Engineer: The target is a putative anti-sigma factor antagonist from Terriglobia, and the site is a largely helical face with neighbouring loops.

Target sequence: MLMEISHTEIAPATAVVTLTGKLMMGPESAQIVNLVDDLMQRGKRIIVFDMGGVTAIDSTGIGRFIYTYNKLAGAGGDMRMAGATGHVFQTFKVSLLDKVFRFFPSVEDAVSAA

Starting minibinder, 71 residues: NTEEKEEKRREVEEVFKEFKEAVEELLERVEKRMKRNGGDGEELKEIKKVFSRFLDEFFEEFEEFLKEQEQ

This is the structural model for those sequences.
Amino acid sequence: MLMEISHTEIAPATAVVTLTGKLMMGPESAQIVNLVDDLMQRGKRIIVFDMGGVTAIDSTGIGRFIYTYNKLAGAGGDMRMAGATGHVFQTFKVSLLDKVFRFFPSVEDAVSAA
Amino acid sequence: NTEEKEEKRREVEEVFKEFKEAVEELLERVEKRMKRNGGDGEELKEIKKVFSRFLDEFFEEFEEFLKEQEQ
Repeated sequence: MLMEISHTEIAPATAVVTLTGKLMMGPESAQIVNLVDDLMQRGKRIIVFDMGGVTAIDSTGIGRFIYTYNKLAGAGGDMRMAGATGHVFQTFKVSLLDKVFRFFPSVEDAVSAA
Repeated sequence: NTEEKEEKRREVEEVFKEFKEAVEELLERVEKRMKRNGGDGEELKEIKKVFSRFLDEFFEEFEEFLKEQEQ
């Protein structure tokens, strides 16, 4: 199944990016970077990734989030990861990214965070 | 053919290079954050060690992927 990506701009500086499917090597996962670049050009500095529909992730998918984190942090923004569970969350944890990225149980929690 | 395989190899090598650079930038940001929070060098050393292994694993997965594409 191809990865699907959509987004909702919920505030002047905040967008929620919804990901479903597999975040693997391929052109689909590169869309994450392109969308974030476009959202930042439109003034977004808080990006919440809704990971509830993500079923698998490999090193390339992790790299897309590392790139995004670096870009948002460099602009004074924030990357927030919502709804990542099971094997997907464990992939971040074994890389110690659970200590670097901000993870939230839900999109609501991520959007409400300071 | 050989030209298509060579170009695909270069494309994947460029992806790996970009990934390595992103990891290096991430580690610099983590180091700065830990210094601001008064962290010691031992936690940073462990994080760098894990990311070094992660890069090695990615490179090995990349090489294995390319071998499976060849005849």

Analyst: The binder lays two helices against that face. All structures and outcomes here are computed predictions, and real binding may differ.

Engineer: Take Phe19Gln + Leu26Ile + Phe58Leu. In binder helix 1, Phe19 rests on target Gly63 and Leu26 on target Ile66 and Tyr69; in helix 2, Phe58 meets target Ser59.

Analyst: It underperforms the start in silico, and its placement on the target is uncertain. Hydrophobic packing may suffer, but no single change can be blamed.

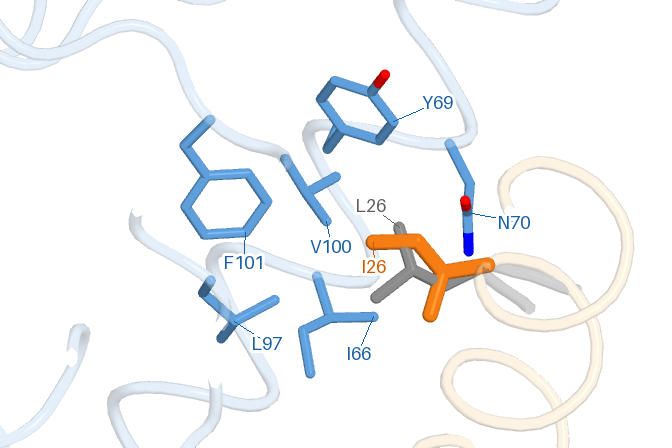
Leu26Ile near target Ile66 and Tyr69, with the old side chain gray, the new one orange and target residues blue. Here and below, any dashes link polar atoms that lie close in one sampled model; the text goes by what most predictions agree on, which may be fewer bonds.

Engineer: What about Arg29Tyr + Arg33Tyr + Phe54Thr? The helix 1 arginines hydrogen-bond to the target backbone at Asn70 and Lys99 respectively, while Phe54 in helix 2 covers target Ser59 and Ile62.

Analyst: Computed binding goes down sharply from the start, with no reliable bound arrangement. Losing flexible hydrogen-bond donors and a large nonpolar group together is a plausible cause.

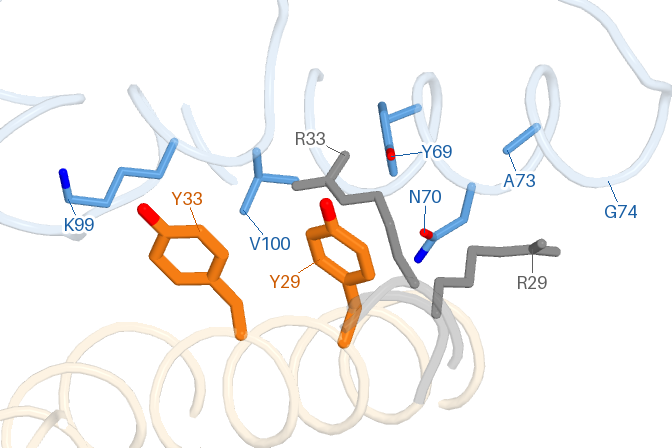
Arg29Tyr + Arg33Tyr beside target Asn70, Ala73 and Lys99.

Engineer: And Val12Ile + Phe19Asn, in helix 1? Val12 has no stable contact, and Phe19 lies against target Gly63.

Analyst: This comes out far ahead in the prediction and becomes the running best. Ile12 reaches target Met25, Gly26 and Pro27. Asn19 still meets Gly63 and hydrogen-bonds to target Arg64 and the backbone of Thr60 and Arg64. Binder Val15 and Glu18 also engage Arg64, the latter through a salt bridge, though binder Val30 leaves target Val100. Added reach and polar pairing may both help.

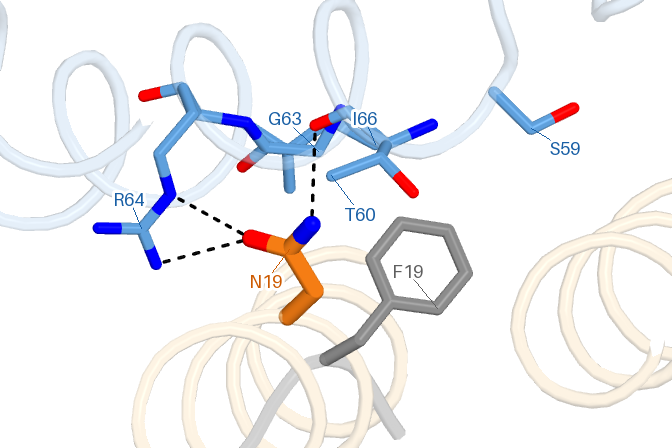
Phe19Asn among target Thr60, Gly63 and Arg64.

Engineer: Building on that, consider Glu11Ser + Arg33Glu + Glu61Lys. Glu11 grazes target Pro27, and Arg33 target Tyr69, Lys99 and Val100. Glu61, in helix 2, hydrogen-bonds to target Ser59 and Thr60 but sits near the like-charged Asp58.

Analyst: It falls far behind in the prediction, without a dependable pose. Lysine might seem to suit target Asp58, but it cannot accept hydrogen bonds as glutamate does, which may matter more.

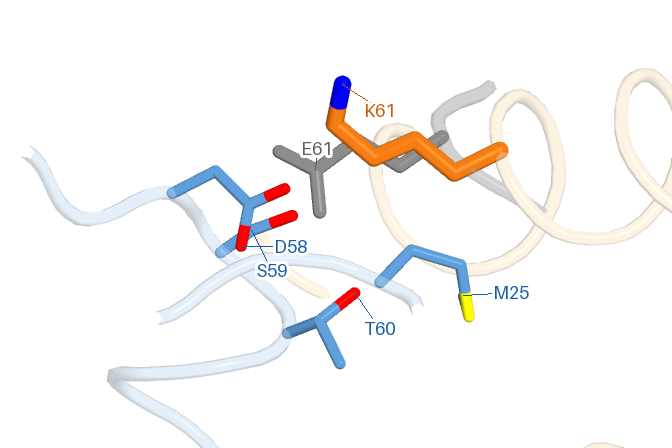
Glu61Lys next to target Asp58, Ser59 and Thr60.

Engineer: How does Val15His + Glu25Lys fare? Val15 contacts target Ser29 and Arg64, and Glu25 target Asn70.

Analyst: It underperforms heavily in silico. His15 hydrogen-bonds to target Thr60, but Lys25 only brushes Asn70, and binder Ile12 loses target Met25 through Pro27. The bulkier histidine may displace that end of the helix.

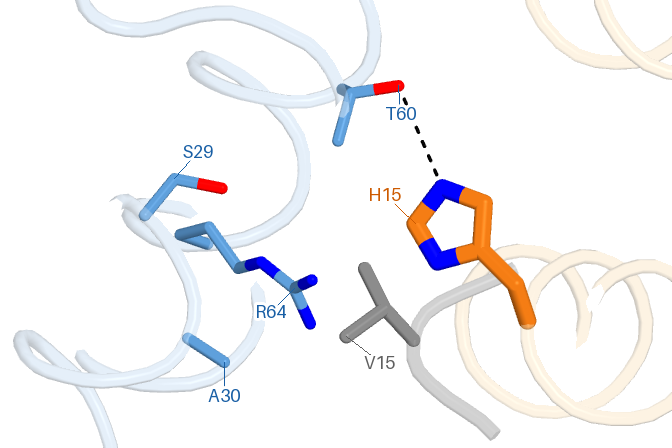
Val15His with target Ser29, Thr60 and Arg64.

Engineer: In Lys8Arg + Phe58Trp, the old lysine touches target Pro27, and the phenylalanine target Ser59, Thr60 and Gly63. What happens?

Analyst: Computed binding goes down. Trp58 meets target Met25 and Ser59 and hydrogen-bonds to Thr60, yet Arg8 finds no lasting partner and binder Ile12 slips off target Gly26 and Pro27. The larger ring may alter how the helices sit.

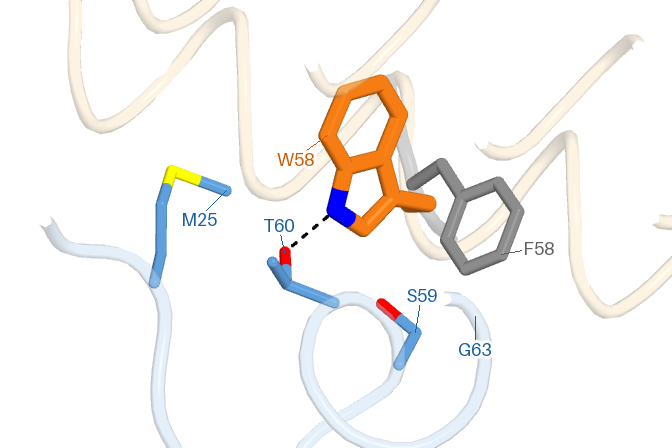
Phe58Trp near target Met25, Ser59 and Thr60.

Engineer: Phe54His + Phe58Ala + Phe65Leu replaces rings along helix 2. On the target, the first covers Ser59, Ile62, Ile66 and Ser95, the second Ser59, Thr60 and Gly63, and the third Met25 through Pro27.

Analyst: That variant comes out behind in the prediction. His54 keeps only target Ile62, Ala58 scarcely reaches Ser59, and Leu65 keeps only Met25. Thinner packing is the likely cost.

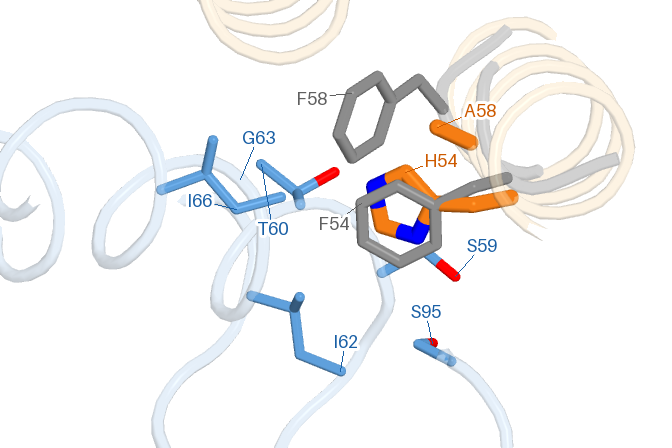
Phe54His + Phe58Ala facing target Ser59, Ile62 and Ile66.

Engineer: What of Glu28Lys alone? Glu28, in helix 1, makes no consistent target contact.

Analyst: It underperforms in silico. Lys28 has no partner either, while binder Ile12 and Glu18 lose some packing. The local contacts do not explain why.

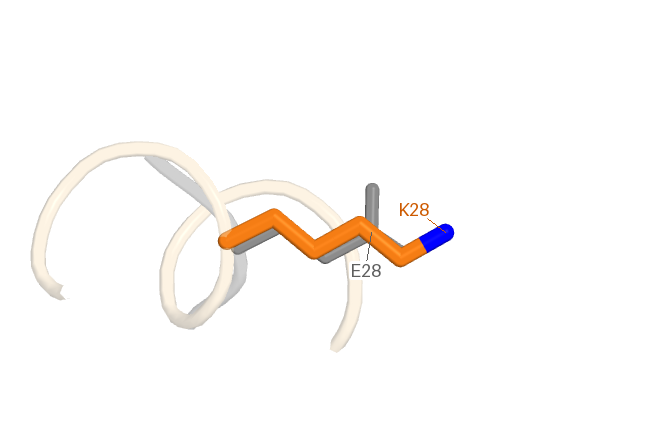
Glu28Lys, with no target residue near enough to draw.

Engineer: And Ile12Leu + Ala22Asn? Ile12 lies on target Met25 through Pro27. Ala22 nestles against target Ile66 and Tyr67, its backbone hydrogen-bonding to Asn70.

Analyst: The prediction puts it behind the running best. Leu12 loses its hold, Asn22 keeps Tyr67 and Asn70 but not Ile66, and binder Glu18 loses its salt bridge. Side-chain shape at 12 and small size at 22 may both count.

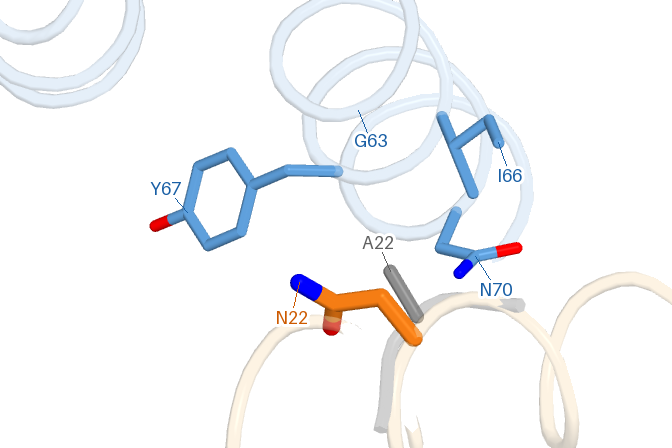
Ala22Asn beside target Ile66, Tyr67 and Asn70.

Engineer: Consider Asn19Phe + Glu25Asp + Glu57Asp. Asn19 hydrogen-bonds to target Thr60 and Arg64, Glu25 touches target Asn70, and Glu57 hydrogen-bonds to target Ser59.

Analyst: Computed binding goes down steeply. Phe19 retains only target Gly63, Asp25 still meets Asn70, and the shorter Asp57 loses Ser59. Binder Ile12 also disengages. The missing hydrogen bonds probably contribute.

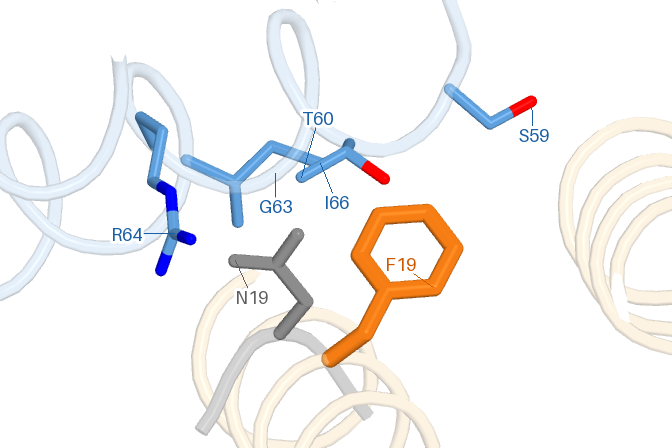
Asn19Phe among target Thr60, Gly63 and Arg64.

Engineer: What does Leu26Trp do? The leucine sits against target Ile66 and Tyr69.

Analyst: It underperforms by a wide margin in silico, and no convincing complex emerges. This change stands alone, so the loss belongs to it; tryptophan is probably too large for the space.

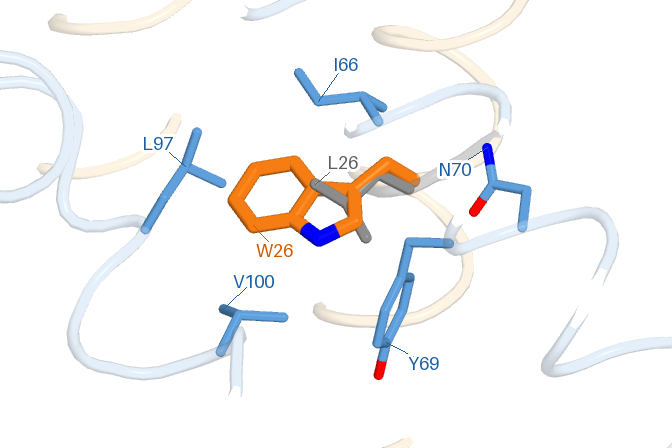
Leu26Trp near target Ile66, Tyr69 and Val100.

Engineer: How about Glu18Lys + Arg29Trp? Glu18 forms a salt bridge with target Arg64 and leans on Tyr67; Arg29 hydrogen-bonds to target Asn70.

Analyst: It comes out far behind in the prediction, with no trustworthy placement. Lysine could repel Arg64, and tryptophan is unlikely to reproduce arginine's hydrogen bonds. Either might be responsible.

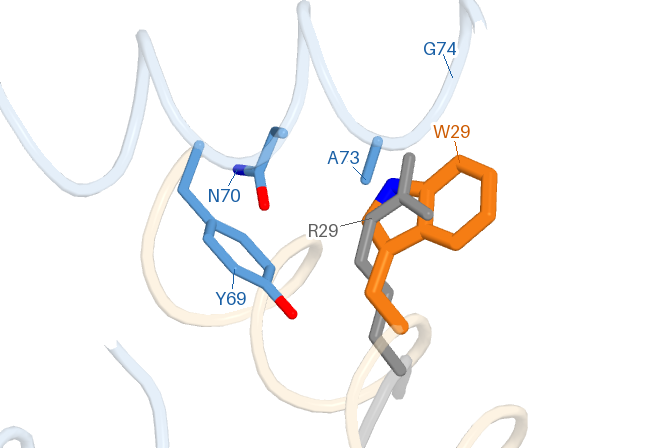
Arg29Trp with target Tyr69, Asn70 and Ala73.

Engineer: Next is Val15Thr + Glu18Leu + Ile47His. Val15 meets target Ser29 and Arg64, Glu18 pairs with that arginine, and Ile47 in helix 2 skims target Leu96.

Analyst: Computed binding goes down. His47 settles against Leu96, but Thr15 merely grazes target Thr60 and Leu18 holds nothing steadily. Weaker contact around Arg64 seems to outweigh any gain.

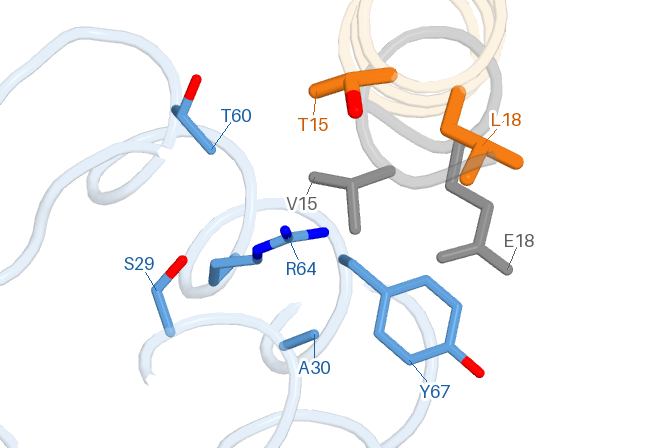
Val15Thr + Glu18Leu near target Ser29, Arg64 and Tyr67.

Engineer: And Glu46Lys + Glu61Met? Glu46 lightly touches target Leu96, while Glu61 hydrogen-bonds to target Ser59 and Thr60 beside Asp58.

Analyst: This pair underperforms in silico. Lys46 stays peripheral, and Met61 touches Asp58 without those hydrogen bonds. They again appear worth more than relief from the like charge.

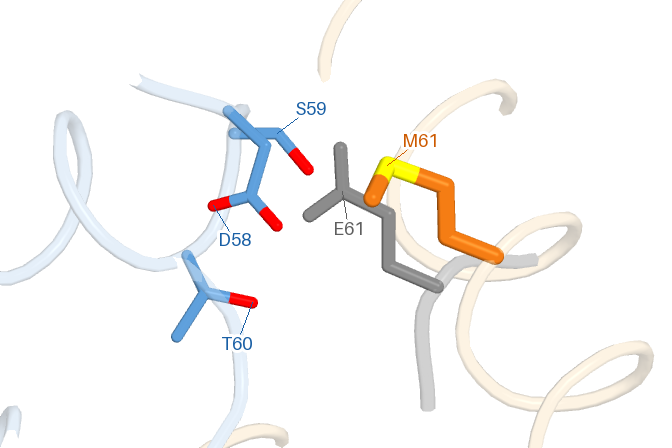
Glu61Met alongside target Asp58, Ser59 and Thr60.

Engineer: What about Asn19Met + Arg29Lys + Phe54Gln? Asn19 bonds to target Thr60 and Arg64, Arg29 to target Asn70, and Phe54 covers the patch around target Ile62.

Analyst: The prediction leaves it far behind, its docking unresolved. Disturbing both polar anchors while putting an amide on a nonpolar patch could explain that.

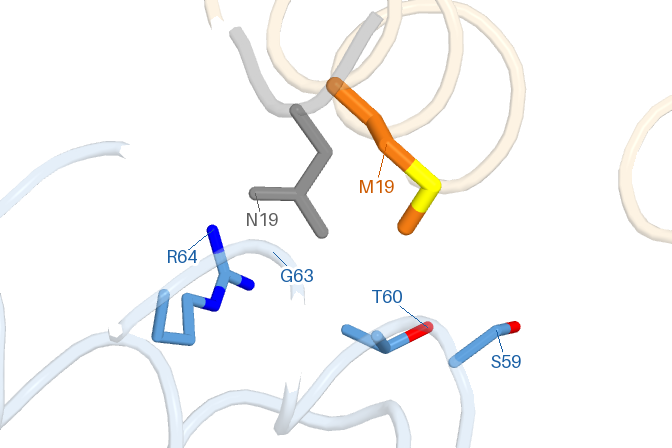
Asn19Met facing target Thr60, Gly63 and Arg64.

Engineer: Val23Leu alters a helix 1 residue that only just reaches target Ile66. How does it compare?

Analyst: It comes out behind in the prediction. Leu23 touches Ile66 no more firmly, and binder Ile12 loses its contacts while Val30 gains target Val100. The extra bulk may shift the helix.

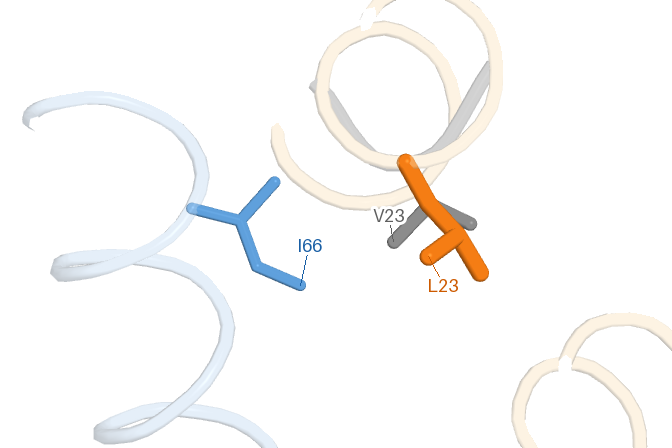
Val23Leu next to target Ile66.

Engineer: And Arg33Met? The arginine makes glancing contact with target Tyr69, Lys99 and Val100.

Analyst: Computed binding is essentially unchanged, so the running best keeps arginine. Met33 has no persistent contact, suggesting that this position contributes little here.

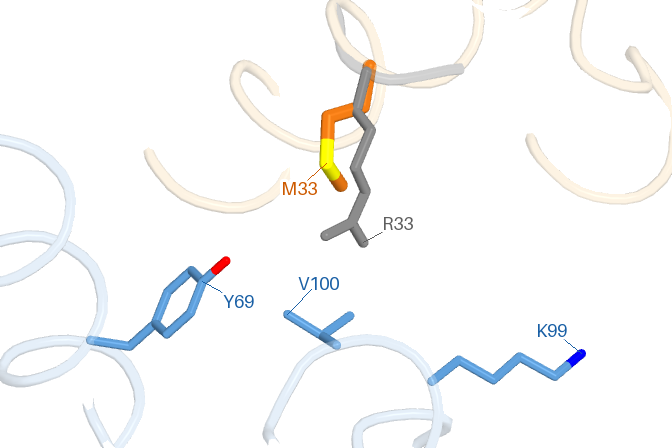
Arg33Met near target Tyr69, Lys99 and Val100.

Engineer: What about Phe58Leu alone? The ring lies over target Ser59, Thr60 and Gly63.

Analyst: It strongly outperforms the running best in silico and is carried forward. Leu58 keeps Ser59 and Thr60 and gives up Gly63. No new contact explains the gain, though a smaller hydrophobic group may fit more easily. The same change was in the first variant, where its companions or the different background may have hidden its value.

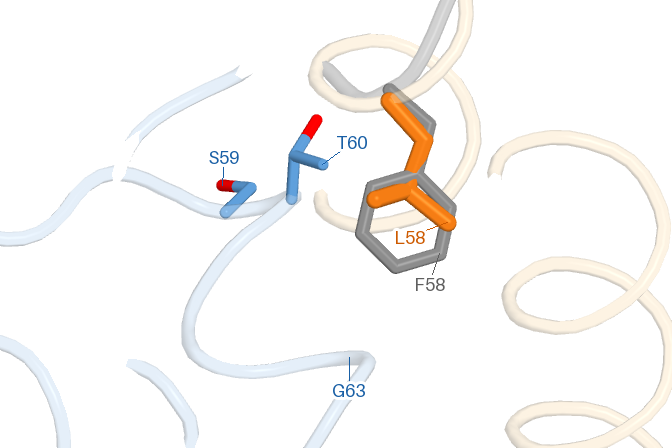
Phe58Leu against target Ser59, Thr60 and Gly63.

Engineer: On that design, consider Val50Ala + Phe54Leu + Glu57Asn. Val50 touches target Ser95 and Leu96, Phe54 covers target Ser59, Ile62, Ile66 and Ser95, and Glu57 hydrogen-bonds to target Ser59.

Analyst: Computed binding goes up, making this the running best. Ala50 and Asn57 preserve the old contacts, and Leu54 keeps Ser59 and Ile62. Binder Leu26 now reaches target Val100, and binder Phe51 target Leu97. Smaller side chains may let the helices settle closer, though the credit cannot be divided.

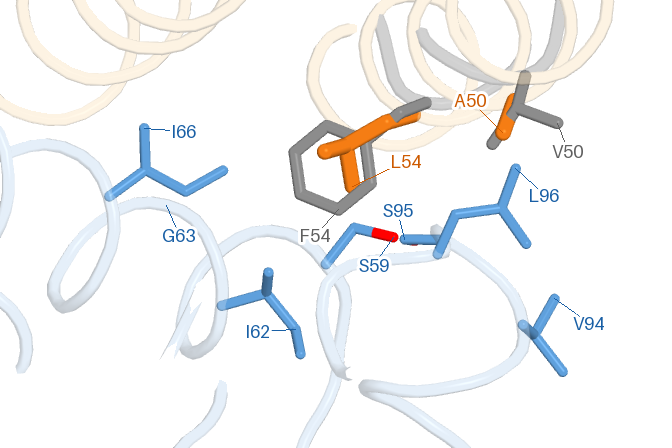
Val50Ala + Phe54Leu with target Ser59, Ile62, Ser95 and Leu96.

Engineer: Which design is best overall?

Analyst: The one carrying Val12Ile + Phe19Asn + Val50Ala + Phe54Leu + Glu57Asn + Phe58Leu. It comes out far ahead of the start in the prediction, with a confidently modelled interface.

Its sequence: NTEEKEEKRREIEEVFKENKEAVEELLERVEKRMKRNGGDGEELKEIKKAFSRLLDNLFEEFEEFLKEQEQ

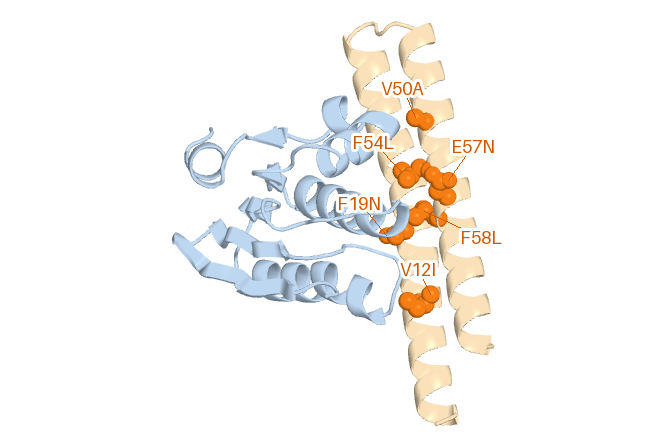
The whole final complex, with the target pale blue, the binder pale orange and side chains that differ from the start as orange spheres.

Engineer: What does this target want from a binder?

Analyst: The predictions favor moderately sized hydrophobic side chains along the target's central helix: binder Leu26 at target Ile66 and Tyr69, Leu54 at target Ile62, and Leu58 at target Ser59 and Thr60, with a small Ala22 nearby. Single changes support the choices at 26 and 58; most others rest on combined changes and modelled contacts. At the edges, binder Ile12 and Phe65 cover the target's Met25 loop, while binder Ala50 and Phe51 meet target Ser95 through Leu97.

They also favor matched polar groups: binder Glu18 and Asn19 for target Arg64, binder Arg29 for target Asn70, and binder Asn57 and Glu61 around target Ser59. They disfavor tryptophan at binder position 26 and leucine at 23. Judging from combined changes, they also argue against polar residues at 54, very large or very small ones at 58, and replacements that remove the polar anchors at 18, 19, 29 or 61.